User: The target is a BLUF domain-containing protein from Breoghania: MGLYQICYRSQIHDHVLHGDMDAEIERTTTRLRRLNRLNGITGALILTDTHIFQLIEGRVETIEDALECAAQDPRHHSIEILSRKAVEYRLFHDSWLYFADLRMDTDRDLPADIAAVMPNPATASVSDVLGLMGHVSGDLAEGHLTNELMLI

The starting design is a 65-residue minibinder: SEELIERIEALIERLANSPGASEEVRERLRDGILRALMRLVYGVDDKADPMLTEVERFFDYIDSQ

The two are predicted to dock like this:
């Protein structure tokens, strides 16, 4: 039924970056997972050293309200909408919030999808970011993702 | 505020299990509660929303019947 998807990137505010990031991550992911479950939202949050990428999917009214709240969230700024469209299937089927912390992989070889985003998170293309989302969604979403992402 | 978030979660759960209102009224109240929770989780608000008080008064009325 009316399934909608928004993907955005934003820059983490300096005061958050210089604070206790691990505590902030734990609190935020815990609260977002619960909020998303109650609202029927699925998606992912990907954290880099300077930016976040979030994909959310659910009913159109709910997703638009979530985006409006995210735009007012003081923990980040410079929000850029990368994708905003109706979709047929959820990318993150059964995941209220898939969380990936890419700050932790700085000393390892990166898959091509991740390597395309990590050096330049501020300027990564929509295709690179959605490819990254597809990579982190795992096997469960691969069939749905391949069809949806290739059409974007 | 953790205490406010817990209060909101309790209201949502109670509303979902309440037989005392039309589906339209329940859906409207649920949407209002969830928007209030959304604002708190995203750091937009840090205090109680008037909608939460309205929902609590609704349950007080239902319980008194």
């Amino acid at each position: 039924m009316g399934l909608y998807q928004i993907c955005y990137r934003s820059q983490i505010h300096d005061h958050v970056l210089h604070g206790d990031m691990d505590a902030e991550i734990e609190r935020t992911t815990t609260r977002l997972r619960r909020l998303n479950r109650l609202n029927g939202i699925t998606g992912a949050l990907i954290l880099t050293d300077t930016h976040i990428f979030q994909l959310i999917e659910g009913r159109v009214e709910t997703i638009e309200d979530a985006l409006e709240c995210a735009a007012q969230d003081p923990r980040h700024h410079s929000i850029e909408i990368l994708s905003r469209k109706a979709v047929e299937y959820r990318l993150f089927h059964d995941s209220w919030l898939y969380f990936a912390d890419l700050r932790m992989d700085t000393d390892r070889d990166l898959p091509a999808d991740i390597a395309a985003v990590m050096p330049n998170p501020a300027t990564a293309s929509v295709s690179d970011v959605l490819g990254l989302m597809g990579h982190v969604s795992g096997d469960l979403a691969e069939g749905h993702l391949t069809n949806e992402l290739m059409l974007i | 505020s953790e205490e406010l978030i817990e209060r909101i979660e309790a209201l949502i759960e109670r509303l979902a299990n309440s037989p005392g209102a039309s589906e339209e009224v329940r859906e409207r109240l649920r949407d209002g509660i969830l928007r209030a929770l959304m604002r708190l989780v995203y750091g937009v608000d840090d205090k109680a929303d008037p909608m939460l008080t309205e929902v609590e008064r609704f349950f007080d009325y239902i319980d008194s019947q």

How does it sit on the target?

Expert: The binder's second helix supplies a hydrophobic cluster, L34, L37, M38, V41 and Y42, which lies against the target's helices around L32, L35, L38, A66 and C69. At the edges, binder E2 and E9 on the first helix form salt bridges with target R31 and R34, while binder R35 pairs with target D65 and E68. All structures and binding effects here, however plausible, are computed rather than measured.

User: What does the mutation M38->K do?

Expert: Binder M38 rests against target L35, D65, A66 and C69. The predicted effect is strongly negative. No reliable pose emerges, probably because a charged lysine is costly to bury in this mostly nonpolar patch.

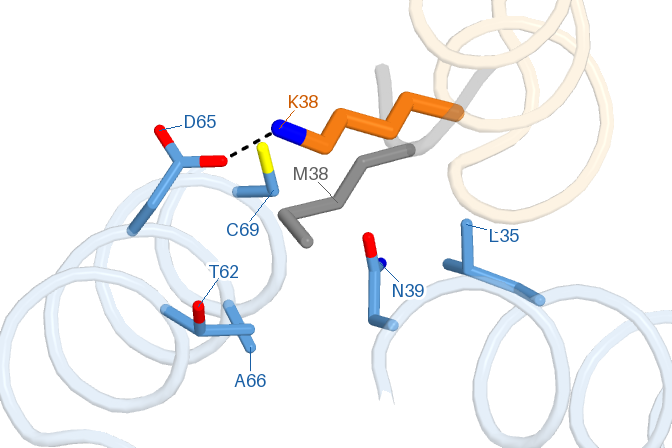
M38->K near target L35, D65, A66 and C69, with the old side chain gray, the new one orange and target residues blue. The close-ups each come from a single predicted structure, whose polar contacts are dashed; the text follows the consensus of the predictions, so the two can differ.

User: And V41->E + Y42->A?

Expert: Binder V41 touches target R31, L32 and L35, with a backbone hydrogen bond to R75. Binder Y42 covers target L32, L35, C69 and A70. Together the mutations have a large negative predicted effect, and the binder cannot be placed with confidence. Either the added charge or the lost ring could be responsible.

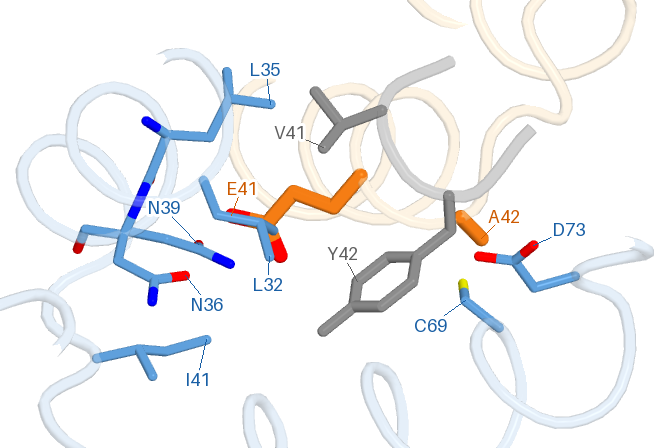
V41->E + Y42->A beside target L32, L35, C69 and D73.

User: What about Y42->A alone?

Expert: This removes the ring spanning target L32, L35, C69 and A70. Again the predicted effect is strongly negative, with no dependable pose. Alanine seems too small to fill the space. Since this mutation is damaging enough alone, the cost of V41->E remains unknown.

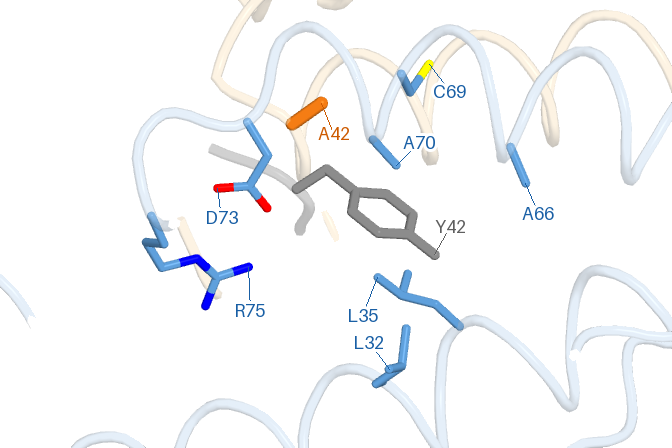
Y42->A among target L32, L35, C69 and A70.

User: What happens with R35->F?

Expert: Binder R35, on the second helix, makes salt bridges to target D65 and E68. The predicted effect is negative, so the starting sequence remains the working design. The pose becomes uncertain, plausibly because phenylalanine offers those acids no complementary charge.

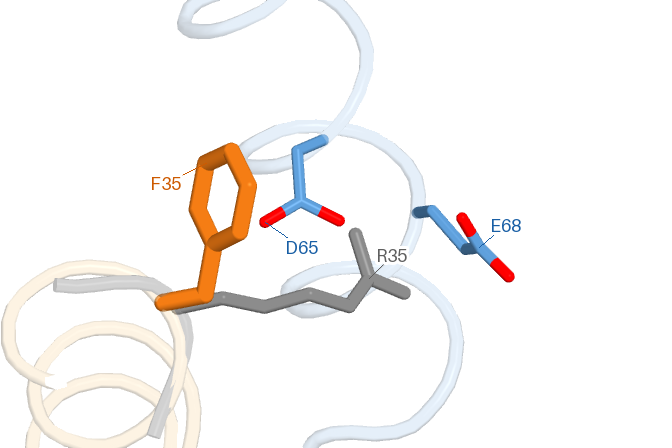
R35->F opposite target D65 and E68.

User: How does I5->M fare?

Expert: Binder I5, on the first helix, leans on target R31. This step has a positive predicted effect, and M5 enters the working design. Methionine touches the same arginine, while binder I12 loses target L38 and binder L34 loses target N39. A flexible chain may fit better along the arginine, but the contacts do not explain the gain.

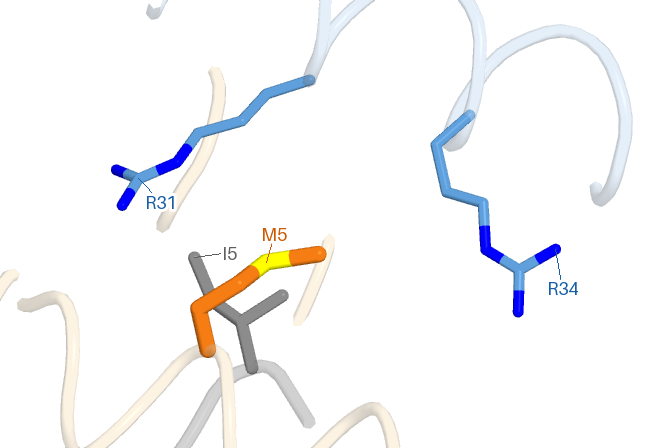
I5->M next to target R31 and R34.

User: And L37->R?

Expert: Binder L37 sits against target L35. The predicted effect is negative by a wide margin. No convincing pose remains, which suggests that this leucine contact tolerates a charged group poorly.

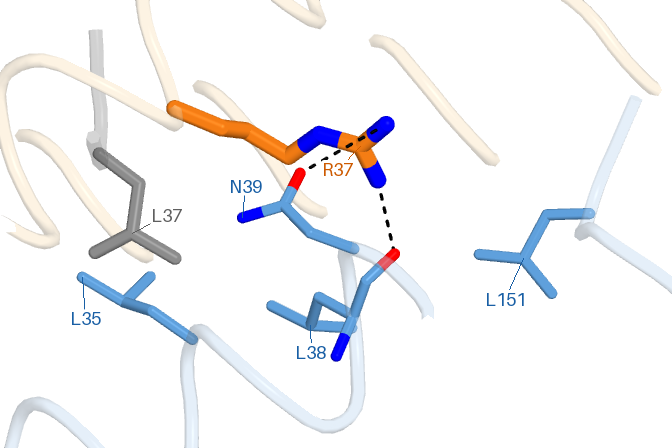
L37->R near target L35, L38 and N39.

User: What comes of R39->M + Y42->F?

Expert: Binder R39, on the second helix, only grazes target C69, and Y42 now contacts target L32, L35, A66, C69 and A70. The pair's predicted effect is negative. M39 stays marginal, while F42 leaves both leucines and picks up target D73. Binder S1 and L40 gain contacts with target R31. Losing the hydroxyl may reseat the ring, but this step cannot separate the two mutations.

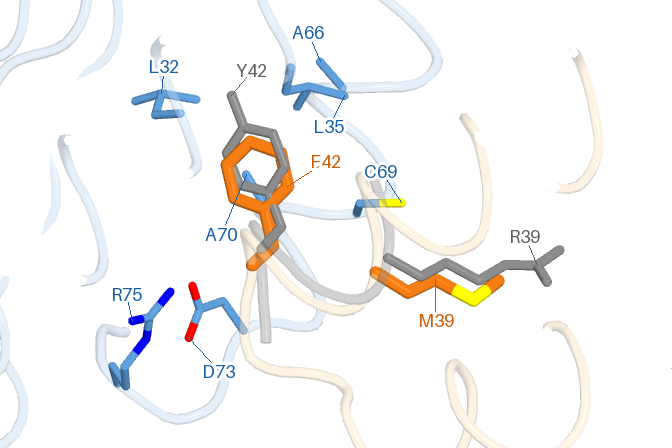
R39->M + Y42->F with target L32, L35, A66, C69, A70 and D73.

User: What about E9->D?

Expert: Binder E9 lies along target R34 and forms a salt bridge with it. The predicted effect is strongly positive, and the working design takes D9. Aspartate keeps the bridge without the packing. Elsewhere, binder R39 now pairs with target D65 and rests on C69, while binder M38 leaves D65. The shorter acid may let the whole binder settle more favorably.

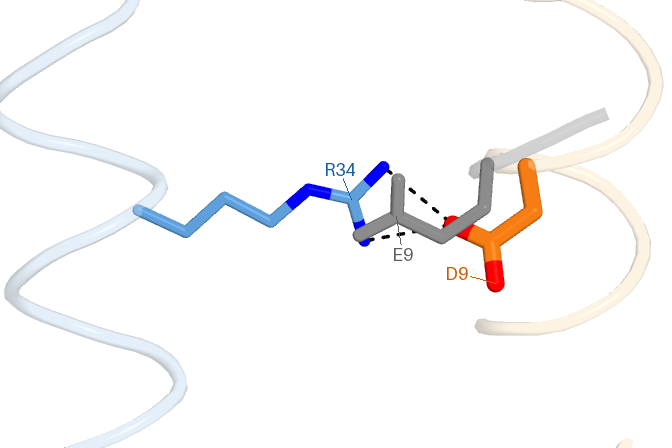
E9->D facing target R34.

User: What does Y42->L do?

Expert: In the working design, Y42 touches target L32, L35, A66, C69 and A70 and hydrogen-bonds to Q54. A large negative effect is predicted. Leucine contacts target C69, Q72 and D73 instead, the binder shifts, and its R39 loses target D65 and C69. Hydrophobicity alone apparently cannot replace tyrosine's reach and polar tip.

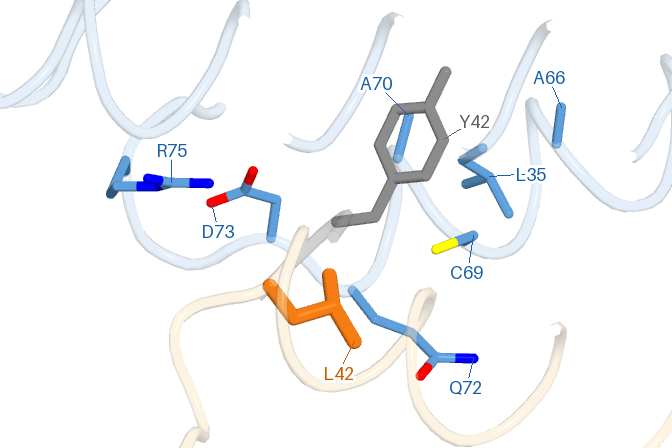
Y42->L among target L35, C69, Q72 and D73.

User: And D9->E + V41->I?

Expert: Binder D9 pairs with target R34, and V41 nestles against target R31, L32 and L35, with its backbone bonded to R75. The predicted effect is strongly negative. Both new residues keep those contacts, but binder Y42 loses target L35, A66 and the Q54 hydrogen bond. Isoleucine might crowd its neighbor, though undoing the favorable E9->D could account for the result by itself.

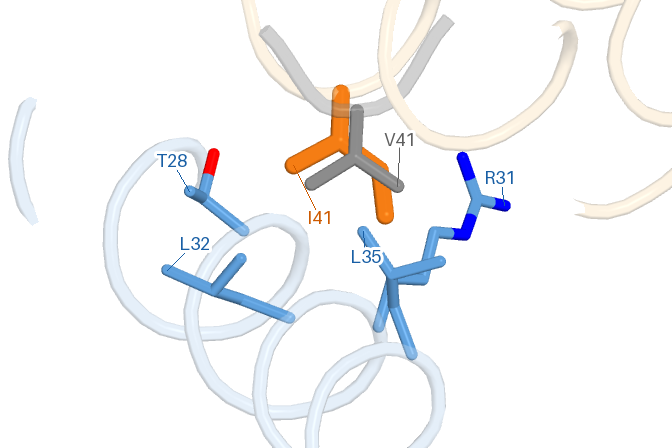
V41->I beside target T28, R31, L32 and L35.

User: How does M38->F turn out?

Expert: Binder M38 currently fits between target L35, A66 and C69. The step's predicted effect is sharply negative. Phenylalanine keeps these partners and adds target N39, I41 and T62, yet binder Y42 loses its bond to target Q54. The rigid ring probably fits less comfortably than methionine, despite touching more of the target.

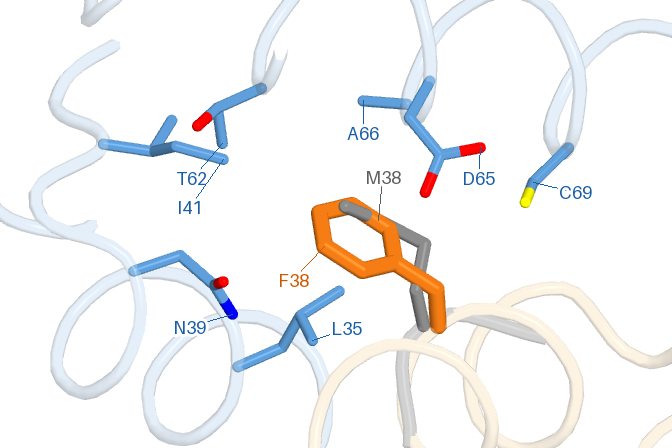
M38->F surrounded by target L35, N39, I41, T62, A66 and C69.

User: What about R39->N?

Expert: Binder R39 forms a salt bridge with target D65 and lies against C69. Here the predicted effect is negative. Asparagine loses the bridge and hardly reaches C69, so arginine's length and charge both appear useful.

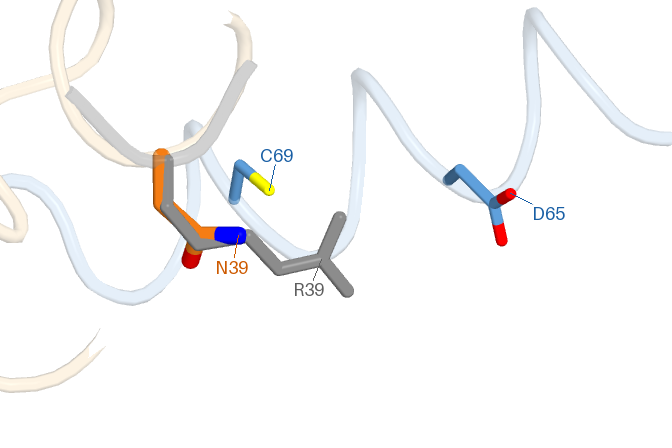
R39->N near target D65 and C69.

User: And E2->Q?

Expert: Binder E2 pairs with target R31. The predicted effect is about neutral, and the working design keeps E2. Glutamine makes no persistent contact with the target, suggesting that this salt bridge near the chain's end contributes little.

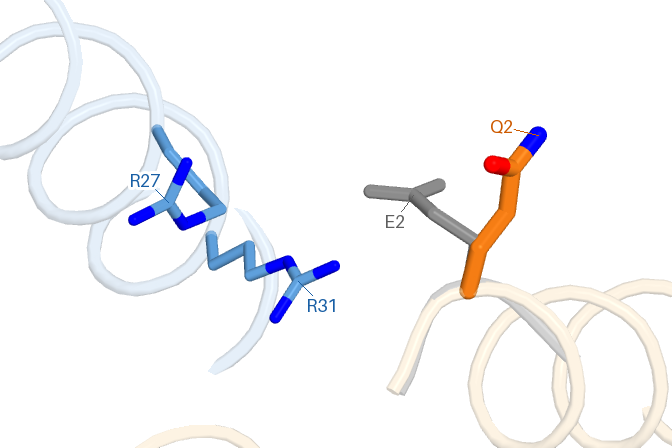
E2->Q alongside target R27 and R31.

User: What happens with Y42->N?

Expert: Binder Y42 still spans target L32, L35, A66, C69 and A70 and bonds to Q54. The effect is predicted to be heavily negative. Asparagine retains only C69. Although it can form hydrogen bonds, it likely lacks the length and nonpolar surface needed here.

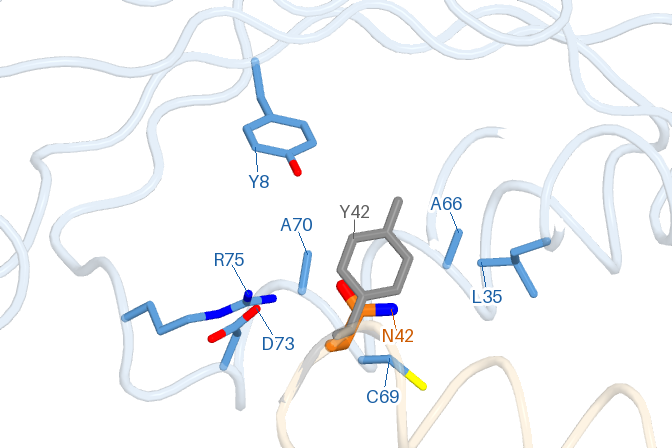
Y42->N with target Y8, L35, A66, C69 and A70.

User: How about E2->D + L37->F?

Expert: Binder E2 bridges to target R31, and binder L37 touches only target L35. The predicted effect is positive, and both mutations join the working design. D2 keeps the bridge, while F37 spreads across target R34, L35 and L38. Binder Y42 gives up target L35. The ring's broader coverage is a plausible cause, though this step alone cannot assign credit.

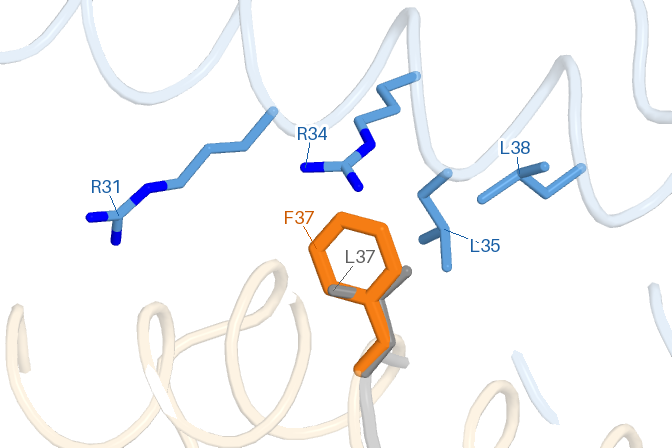
L37->F against target R31, R34, L35 and L38.

User: And D2->E?

Expert: Binder D2 forms a salt bridge with target R31. The predicted effect is essentially neutral, so D2 stays. Glutamate makes the same bridge. Because this variant keeps F37 while restoring E2, it points to L37->F as the source of the previous gain.

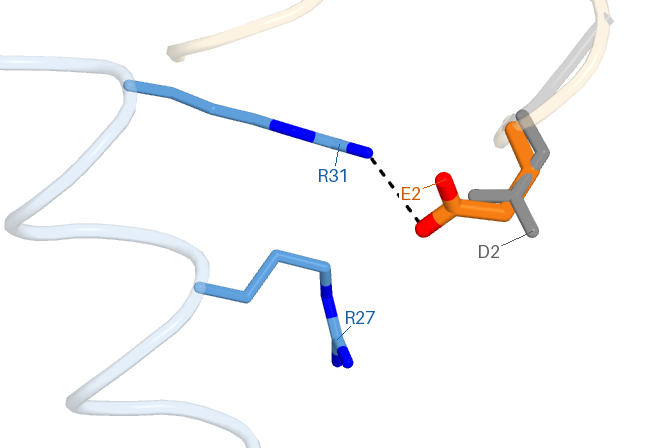
D2->E beside target R27 and R31.

User: Which design is best overall?

Expert: The one carrying E2->D + I5->M + E9->D + L37->F, which has a confidently modelled interface and is predicted to be far better than the start: SDELMERIDALIERLANSPGASEEVRERLRDGILRAFMRLVYGVDDKADPMLTEVERFFDYIDSQ

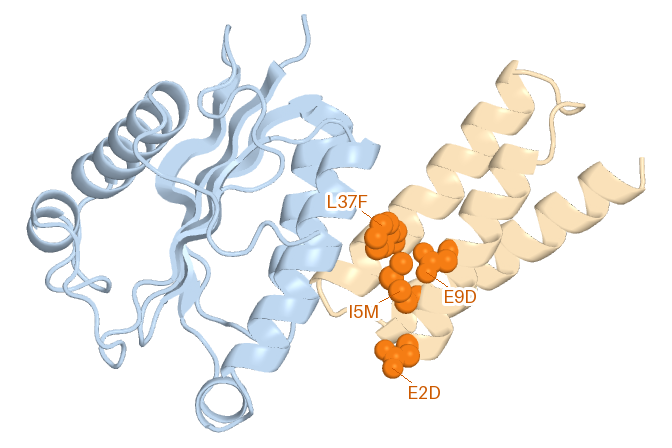
The whole final complex, with the target pale blue, the binder pale orange and side chains that differ from the start as orange spheres.

User: What does this target want from a binder?

Expert: The predictions favor a closely fitted hydrophobic face on the binder's second helix. Tyrosine suits position 42, where it packs against target L32, C69 and A70 and hydrogen-bonds to Q54. Flexible methionine suits 38, between target L35, A66 and C69, whereas 37 benefits from an aromatic ring over target R34, L35 and L38. Valine at 41 completes the face, although it is never changed alone.

Around that core, they favor complementary charges: binder D9 for target R34, and arginines at binder 35 and 39 near target D65 and E68. Methionine is preferred to isoleucine at binder 5, while position 2 accepts glutamate, aspartate or glutamine about equally.

They disfavor positive charge at binder 37 or 38, a bulky ring at 38, smaller side chains at 42, and removing the arginines that face the target's acidic edge.